The binder covered a largely nonpolar surface of the chemotaxis protein CheW from a Candidatus Bathyarchaeota archaeon, where several strands lie between a proline-rich loop and helical residues near the C-terminus. All structures and effects on binding described here were computed, not measured.

Target sequence: MTEEEYLQIVNFTMGDVNYGVPVDQVREVRDSQAVTPVPGAPPYVRGVTNLRGQIVTIIDLRKRLGLQPKKDDGEKVIIIEMGDYAVGVVVDAVTEVSTIPWKDIERHVDVATTLKDCVIGIGKTGDKLIIIMDIAKIILQNPQDLTIGAFDSISSQESEKAPAK

Starting binder sequence: GFSLEELLKLLSEEDDDEEIAAMLAEFFGEEFGEELKKILKELAKEWAKVFRKQMKDFDPDKWKNFFFQIFFLLFLVIKEIEKKNR

Predicted complex (target, then binder):
Amino acid sequence: MTEEEYLQIVNFTMGDVNYGVPVDQVREVRDSQAVTPVPGAPPYVRGVTNLRGQIVTIIDLRKRLGLQPKKDDGEKVIIIEMGDYAVGVVVDAVTEVSTIPWKDIERHVDVATTLKDCVIGIGKTGDKLIIIMDIAKIILQNPQDLTIGAFDSISSQESEKAPAK
Amino acid sequence: GFSLEELLKLLSEEDDDEEIAAMLAEFFGEEFGEELKKILKELAKEWAKVFRKQMKDFDPDKWKNFFFQIFFLLFLVIKEIEKKNR
């Protein structure tokens, strides 16, 4: 009923920035827990854990996006459905599950960055903005396409860079 | 190359981590030279060992999850290699 007019999101934070992920991508939210390291994996892979008989790879979302490190206290893990498997992403905090009308989501993210392929839209609820993300796409994108500081650029100005030779 | 469905069928018939790792390295490393393929193979083999230790009380109906997690990690490593080869 509400799926066609409304989007239900899990709200989470990284730093001072509010994000959302569609509930239909989320299997569950858990407290961060110990992981088993996986040798040779990229640095944003914290390791793997056994979740009720399934192996789940745990990804540090800050590192995945090239954001600055944060203290590890109180972190949450959002378990993301990937079809035949699941992946966990570590975030600073999970705040609430909320519903946002599609009319309040700006879906034309007119930014010449690879982030627009991973952003569903920017939601407006009262006085705050929520970056609604397709986490599965973020997990699968080429790391160089997730430019360092893309999310930090909310406090920084973007500038065109001349090609180097 | 063959499809992911064909790969899954072959993997479901194989119990040897060495052969599993070899199949995965060939599938995901098709574009790389033999040295890099060997690296991918050794990673997949080591990850299979880690996963089996995590799955001592493993639900046998979740073997697809086992292979898809190795697929996922190989995919991530390959993306990092492509980034660094620039």

The binder engaged CheW through its third and fourth helices and the loop between them. In helix 3, W47 and F51 rested on target V38, V48 and I55. In helix 4, Q69 hydrogen-bonded to the target's strands, F72 filled a hydrophobic patch around target I59, V87 and L140, and L76 and E80 met target P42. Each variant was made from the template, the best design up to that point, and compared with it. Mutations always refer to the binder.

The first variant combined L10->A, A48->I and K49->G, and the modelled interface improved. None of these positions, in helices 1 and 3, touched CheW consistently before or after. Binder E46 newly reached target P39, perhaps through a small adjustment of helix 3, but the contacts offered no clear explanation. This became the template.

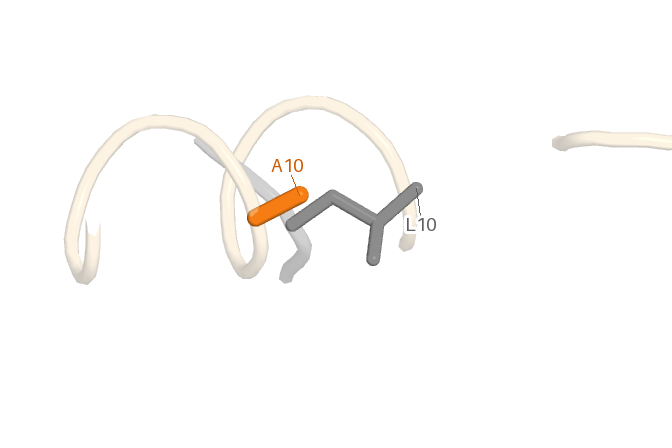
The site of L10->A, with no target residue near enough to draw; close-ups show the old side chain in gray, the new one in orange and target residues in blue. Dashes in these pictures mark polar contacts in a single prediction; the text follows the consensus of the predictions, so the two can differ.

With Q54->E, M55->I and K62->Y, at the end of helix 3 and in the following loop, the modelled interface improved again. Binder E54 kept the glutamine's hydrogen bonds to target T36 and N50, added one to the N50 backbone, and settled against target T49 and N50. Binder I55 lay on target I55 as the methionine had, and binder Y62 stayed beside target Q54. A carboxylate is a good acceptor for backbone NH groups, which may have helped, although no mutation was tested alone. All three were carried forward.

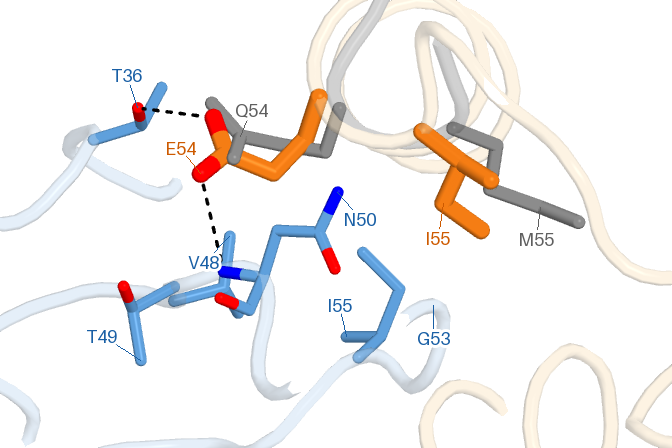
Q54->E and M55->I, with target T36, V48, T49, N50, G53 and I55.

Next came F68->G, F72->S, L73->F and K79->E in helix 4, and the modelled interface deteriorated sharply. No reliable binding arrangement was predicted. Binder F68 had covered target D84 and Y85, F72 the hydrophobic patch, and L73 target V45, while K79 had no lasting contact. Glycine and serine probably left too little nonpolar surface, and glycine can also destabilize a helix.

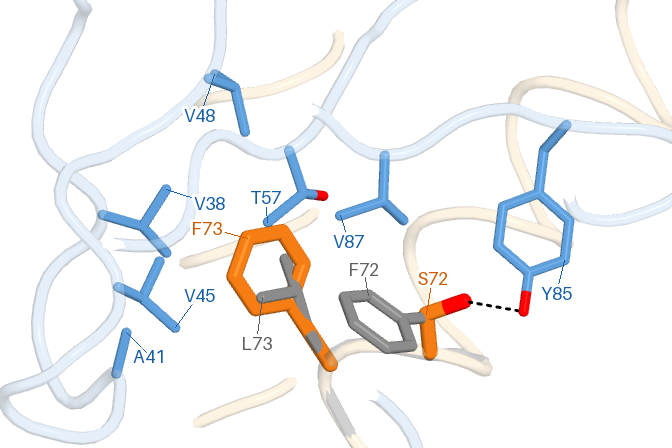
F72->S and L73->F, with target V38, V45, V48, T57, Y85 and V87.

N65->Y, F68->L and Q69->L also brought a steep deterioration of the modelled interface, leaving the binder's placement uncertain. Binder N65 had hydrogen-bonded to the backbone of target I55, and binder Q69 to the backbones of target I55, T57 and A86. An amide can both donate and accept such bonds, whereas leucine does neither, so polar groups on the target may have gone unsatisfied. The ring that had covered target Y85 was removed too.

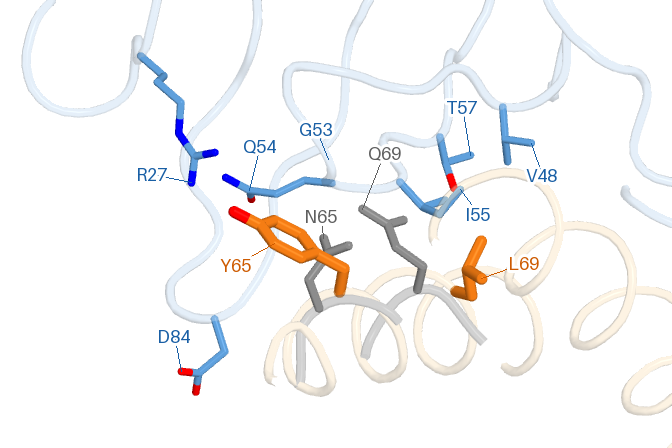
Q69->L and N65->Y, laid onto the template's pose, with target Q54, I55, T57 and D84 among the residues drawn.

When L43->W, W47->M, F51->W and F68->K were introduced, the modelled interface deteriorated greatly. The complex was too uncertain for new contacts to be read. Methionine could not reproduce the hydrogen bond from binder W47 to the backbone of target P39. The new tryptophans may have crowded target P39 and V48, and lysine replaced an aromatic partner of target Y85. Any of these could have contributed.

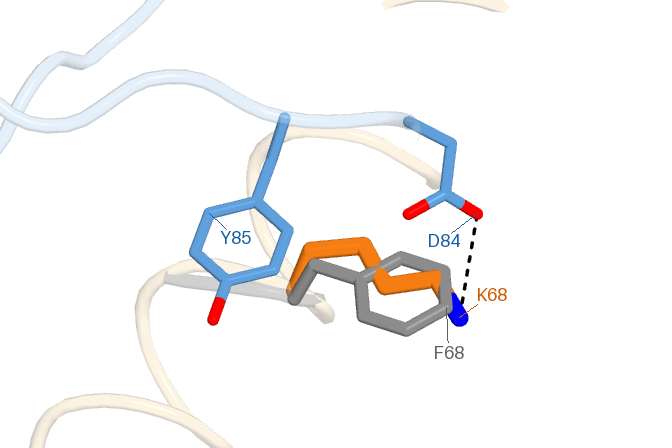
F68->K, with target D84 and Y85.

The set L43->D, E54->I and Q69->A made the modelled interface deteriorate severely. Binder residue 43 only grazed the proline-rich loop in either form, but the other two positions gave up their hydrogen bonds, keeping just nonpolar contact around target I55. The binder shifted, its W47 lost the bond to target P39, and its F51 left target V48 and I55. The polar side chains had probably helped hold the hydrophobic ones in register.

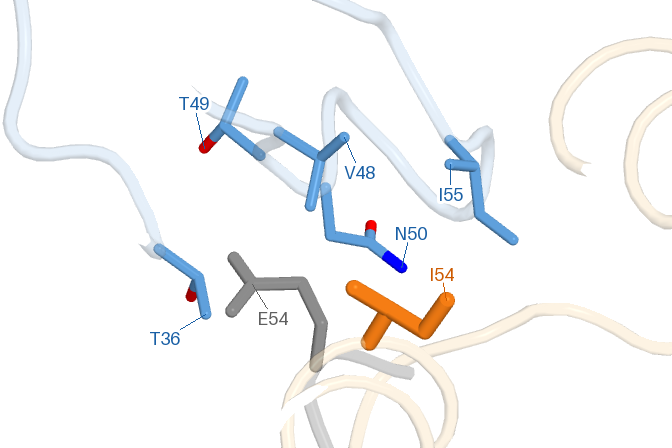
E54->I, with target T36, V48, T49, N50 and I55.

F32->Q, W63->L, F72->L and K83->A together improved the modelled interface. Binder positions 32 and 63 had no persistent contact with CheW. Binder L72 only brushed the patch that phenylalanine had filled, while A83, late in helix 4, met target P143 as well as Q144. Helix 1 also joined in, with binder E5 hydrogen-bonding to target Y85 and binder L8 leaning on it, although E5 sat near the like-charged target D84. The smaller side chains may have let the helices settle differently, but the credit could not be divided. This variant became the template.

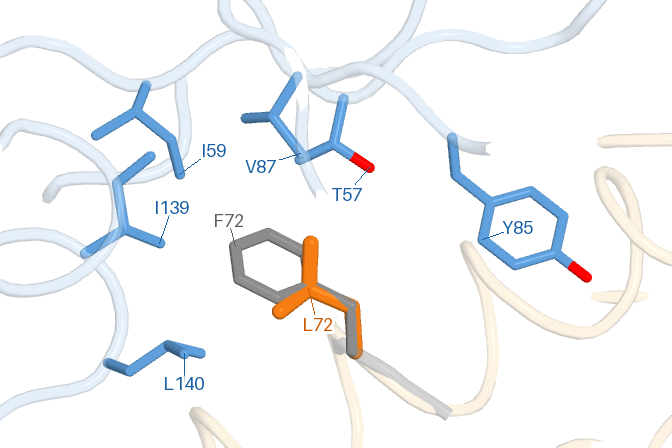
F72->L, with target T57, I59, Y85, V87, I139 and L140.

After E5->R, F68->Y, L73->F and E80->R, the modelled interface deteriorated markedly. Binder R5 lost the hydrogen bond to target Y85 and formed no steady pairing with target D84. Binder R80 stayed at target P42 but left Y44 and P143. Binder Y68 extended to target D84, and binder F73 spread from target V38 and V45 onto A41, V48 and T57. That broader contact may have reflected crowding where leucine had fitted, though the arginines were also suspects.

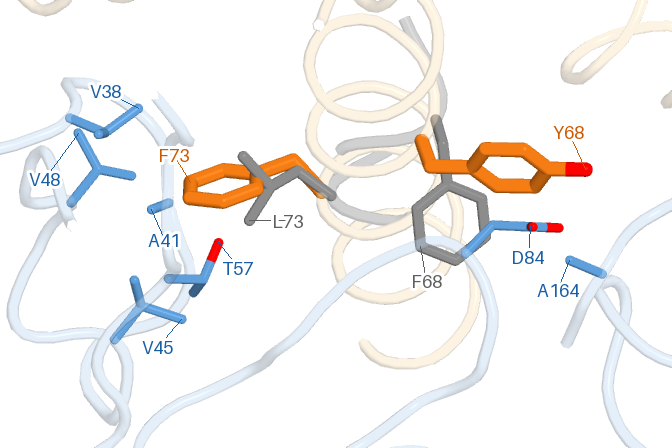
L73->F and F68->Y, with the template laid onto the new pose and target V38, A41, V45, V48, T57 and D84 among the residues drawn.

K64->R, V77->F and R86->Q left the modelled interface essentially unchanged, and were not kept. Binder R64 traded contact with target Y85 for a salt bridge to target D84, while the binder's last residue lost its salt bridge to target D145. Binder F77 only skimmed target G40 and P42. The binder shifted and helix 1 came away from target Y85, so either these peripheral contacts mattered little or gains offset losses.

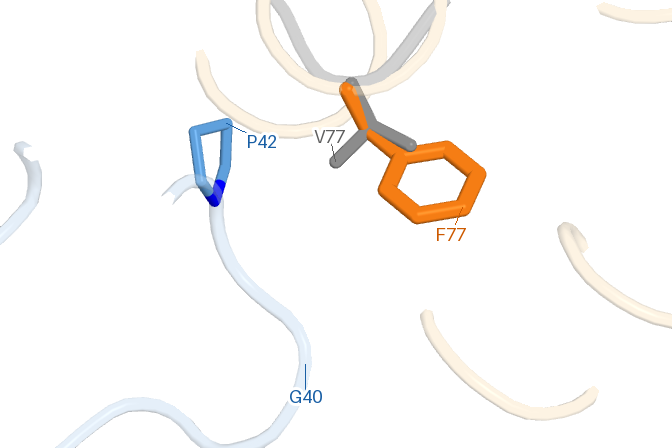
V77->F, with target G40 and P42 and the template laid onto the new pose.

A large deterioration of the modelled interface followed W47->V, K64->Y, N65->M and L76->I. Valine hardly reached target V38 and could not bond to target P39 as tryptophan had. Binder M65 lost the hydrogen bond to target I55, and binder Y64 found no stable partner. Binder I76 moved from target I139 toward Y44 and V45, and the whole binder shifted. Losing backbone hydrogen bonds from both helices was a plausible cause.

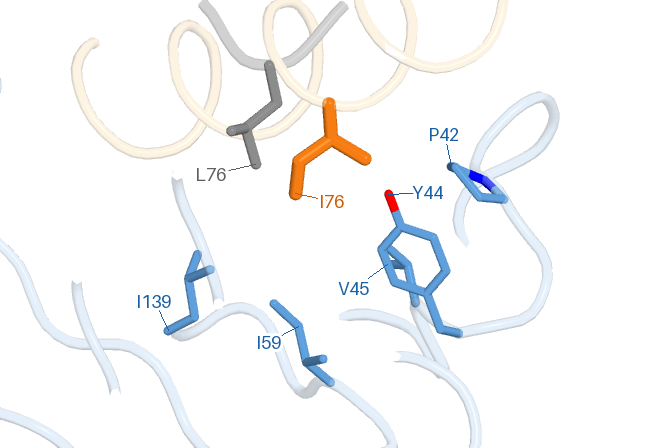
L76->I, with target P42, Y44, V45, I59 and I139.

The modelled interface held steady with F28->V, Y62->S and K79->M. Binder position 28, in helix 2, stayed clear of CheW, and position 79 remained at the fringe near target P143. Binder S62 replaced the tyrosine's contact with target G53 and Q54 by a hydrogen bond to that glutamine, which binder N65 now bonded as well. The loop apparently did not need an aromatic ring. The template was retained.

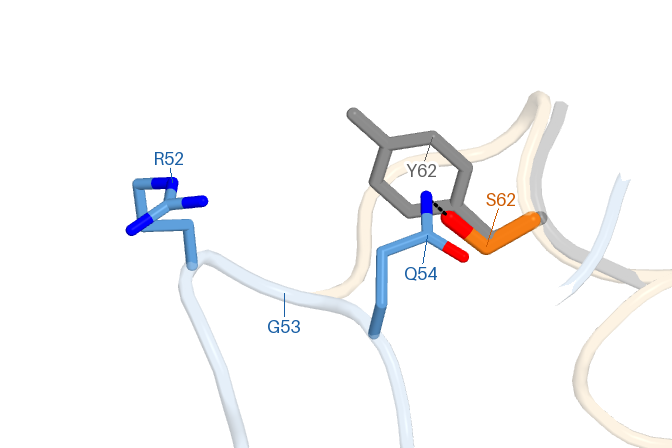
Y62->S, with target R52, G53 and Q54.

With S12->V, F51->L and V77->F, the modelled interface deteriorated. Binder residue 12 remained away from the target, F77 again had little contact, and helix 1 left target Y85. The latter two changes had been tolerated earlier, which cast suspicion on F51->L. Leucine still touched target V48 and I55 but may have covered them less fully than the ring. An indirect effect of S12->V could not be excluded.

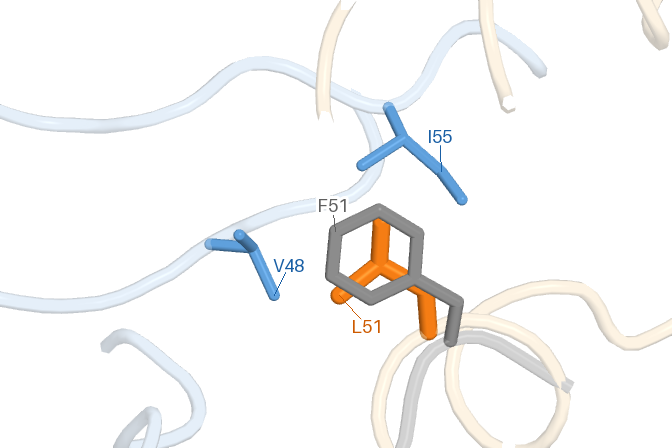
F51->L, with target V48 and I55 and the template laid onto the new pose.

E46->F, F51->G and L72->K caused the modelled interface to deteriorate drastically, with no dependable complex predicted. Glycine removed the side chain covering target V48 and I55, and lysine brought a charge toward target V87 and L140, where burial would be costly. Either could plausibly explain the result, while the effect of a ring beside target P39 remained unknown.

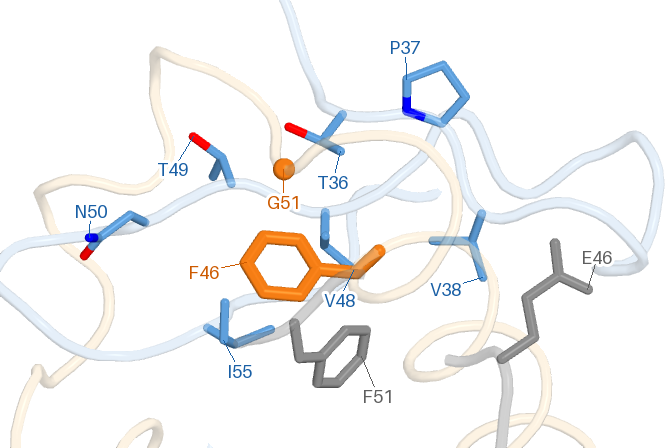
F51->G and E46->F, laid onto the template's pose, with target P37, V38, V48 and I55 among the residues drawn.

For E46->Q, L76->F and R86->K, the modelled interface deteriorated. Binder Q46 loosened from target P39, and K86 lost the salt bridge to target D145, a loss tolerated before. Binder F76 kept target P42 and I139 and added Y44, V45 and I59, yet binder V77 and A83 lost contact with target P42 and P143, respectively. The larger ring may have propped that end of helix 4 away from CheW.

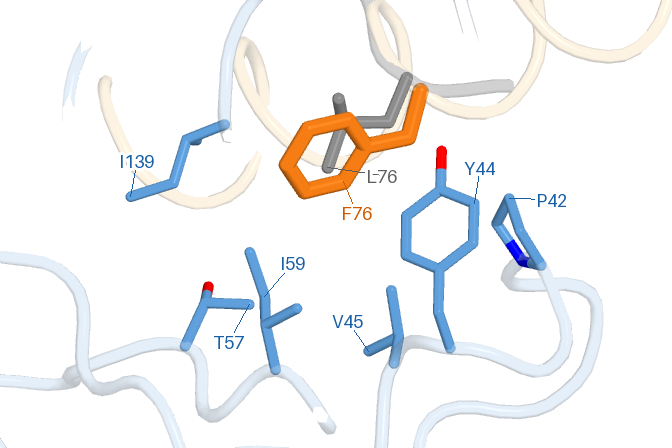
L76->F, with target P42, Y44, V45, T57, I59 and I139.

The combination E46->V, W47->F and R86->V produced a major deterioration of the modelled interface. Binder V46 still met target P39, but V86 lost target D145 and helix 1 left target Y85. Binder F47 lay against target V48 and I55 instead of V38 and A41. Phenylalanine lacks the indole NH needed to bond to the P39 backbone, suggesting that aromatic character alone was insufficient here.

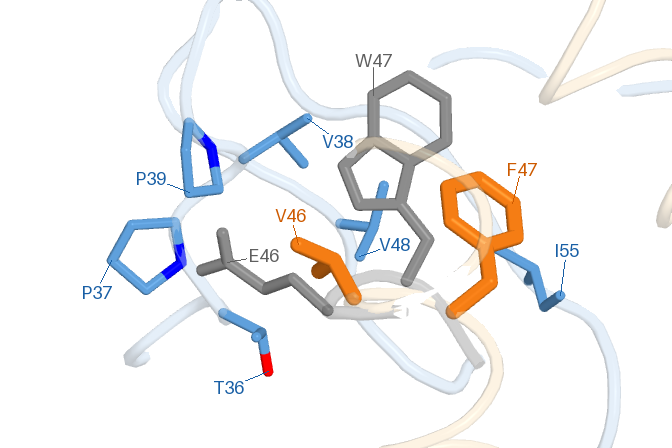
W47->F and E46->V, with target T36, P37, V38, P39, V48 and I55 and the template laid onto the new pose.

Under Q69->W, L72->W, V77->Y and R86->T, the modelled interface deteriorated heavily. The binder could not be placed with any certainty. The amide linking it to target I55, T57 and A86 was gone, and two tryptophans one helical turn apart were probably too bulky for the surface over those strands. The other mutations lay nearer the rim, by target P42 and D145.

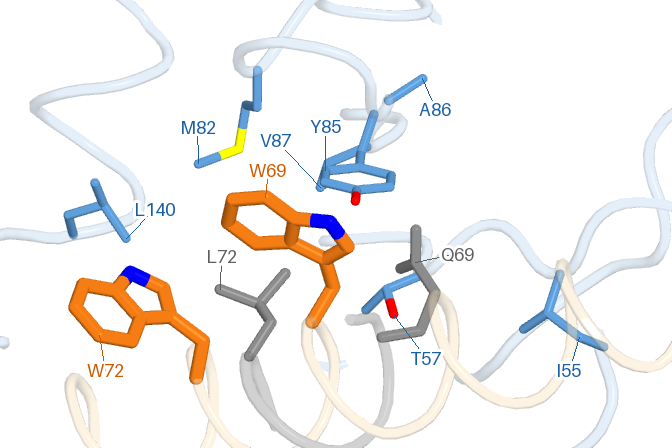
Q69->W and L72->W, laid onto the template's pose, with target I55, T57, M82, Y85, A86, V87 and L140.

A22->E, Y62->A, K64->R and R86->Q made no appreciable difference to the modelled interface. Binder position 22, in helix 2, stayed out of contact, and A62 only grazed target G53 and Q54. Binder R64 again paired with target D84, while binder Q86 rested on target Q144 in place of the salt bridge to D145. These edge positions again appeared forgiving, and the template stayed.

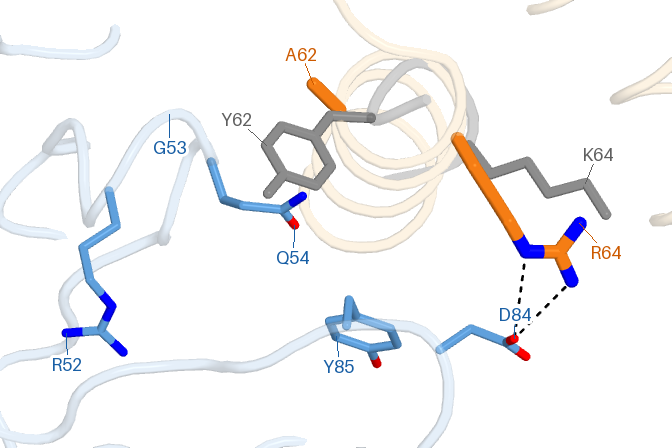
Y62->A and K64->R, with target R52, G53, Q54, D84 and Y85.

With Y62->A, F68->Y and E80->D, the modelled interface neither improved nor deteriorated. Binder A62 again made only light contact. Binder Y68 kept a ring on target Y85 and hydrogen-bonded to target D84, while the shorter D80 reached target P42 but not Y44 or P143. This tolerance suggested that F68->Y had not been the main problem when it accompanied E5->R, L73->F and E80->R.

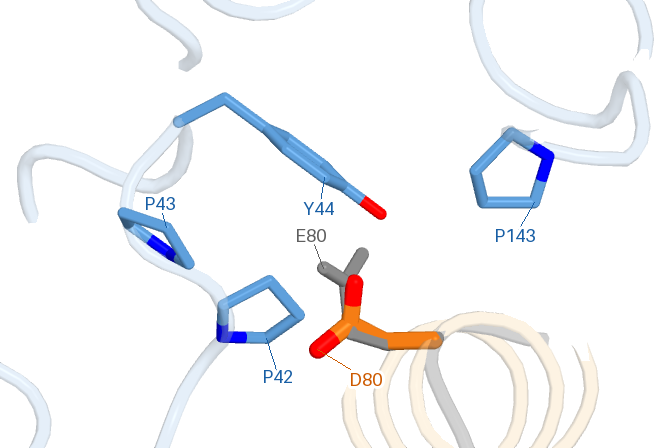
E80->D, with target P42, P43, Y44 and P143.

The best design was therefore the seventh variant, carrying L10->A, F32->Q, A48->I, K49->G, Q54->E, M55->I, K62->Y, W63->L, F72->L and K83->A. Its modelled interface was confidently predicted and greatly improved over the start.

Final binder sequence: GFSLEELLKALSEEDDDEEIAAMLAEFFGEEQGEELKKILKELAKEWIGVFRKEIKDFDPDYLKNFFFQIFLLLFLVIKEIEAKNR

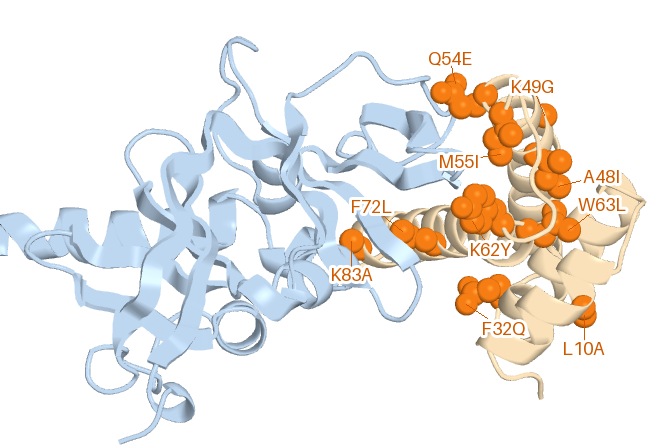
The final complex, with the target in pale blue, the binder in pale orange and side chains that differ from the start as orange spheres.

Although mutations always came in groups, the predictions favored a consistent pattern of hydrophobic contact held in place by hydrogen bonds to CheW's backbone. On the binder, that meant tryptophan at 47 for target V38 and P39, glutamate at 54 for target T36 and N50, asparagine at 65 for target I55, and glutamine at 69 for target I55, T57 and A86. Around these, they favored phenylalanine at 51 over target V48 and I55, phenylalanine or tyrosine at 68 against target Y85, leucine or phenylalanine at 72, and leucine at 73 and 76 near target V45 and P42.

Binder positions 62, 64, 79 and 86 accepted some variety, and the contacts from helix 1 appeared dispensable. The predictions argued against nonpolar replacements for the hydrogen-bonding side chains, glycine at 51 or 68, a polar, charged or very large residue at 72, and extra bulk at 73 or 76, even when it touched more of the target.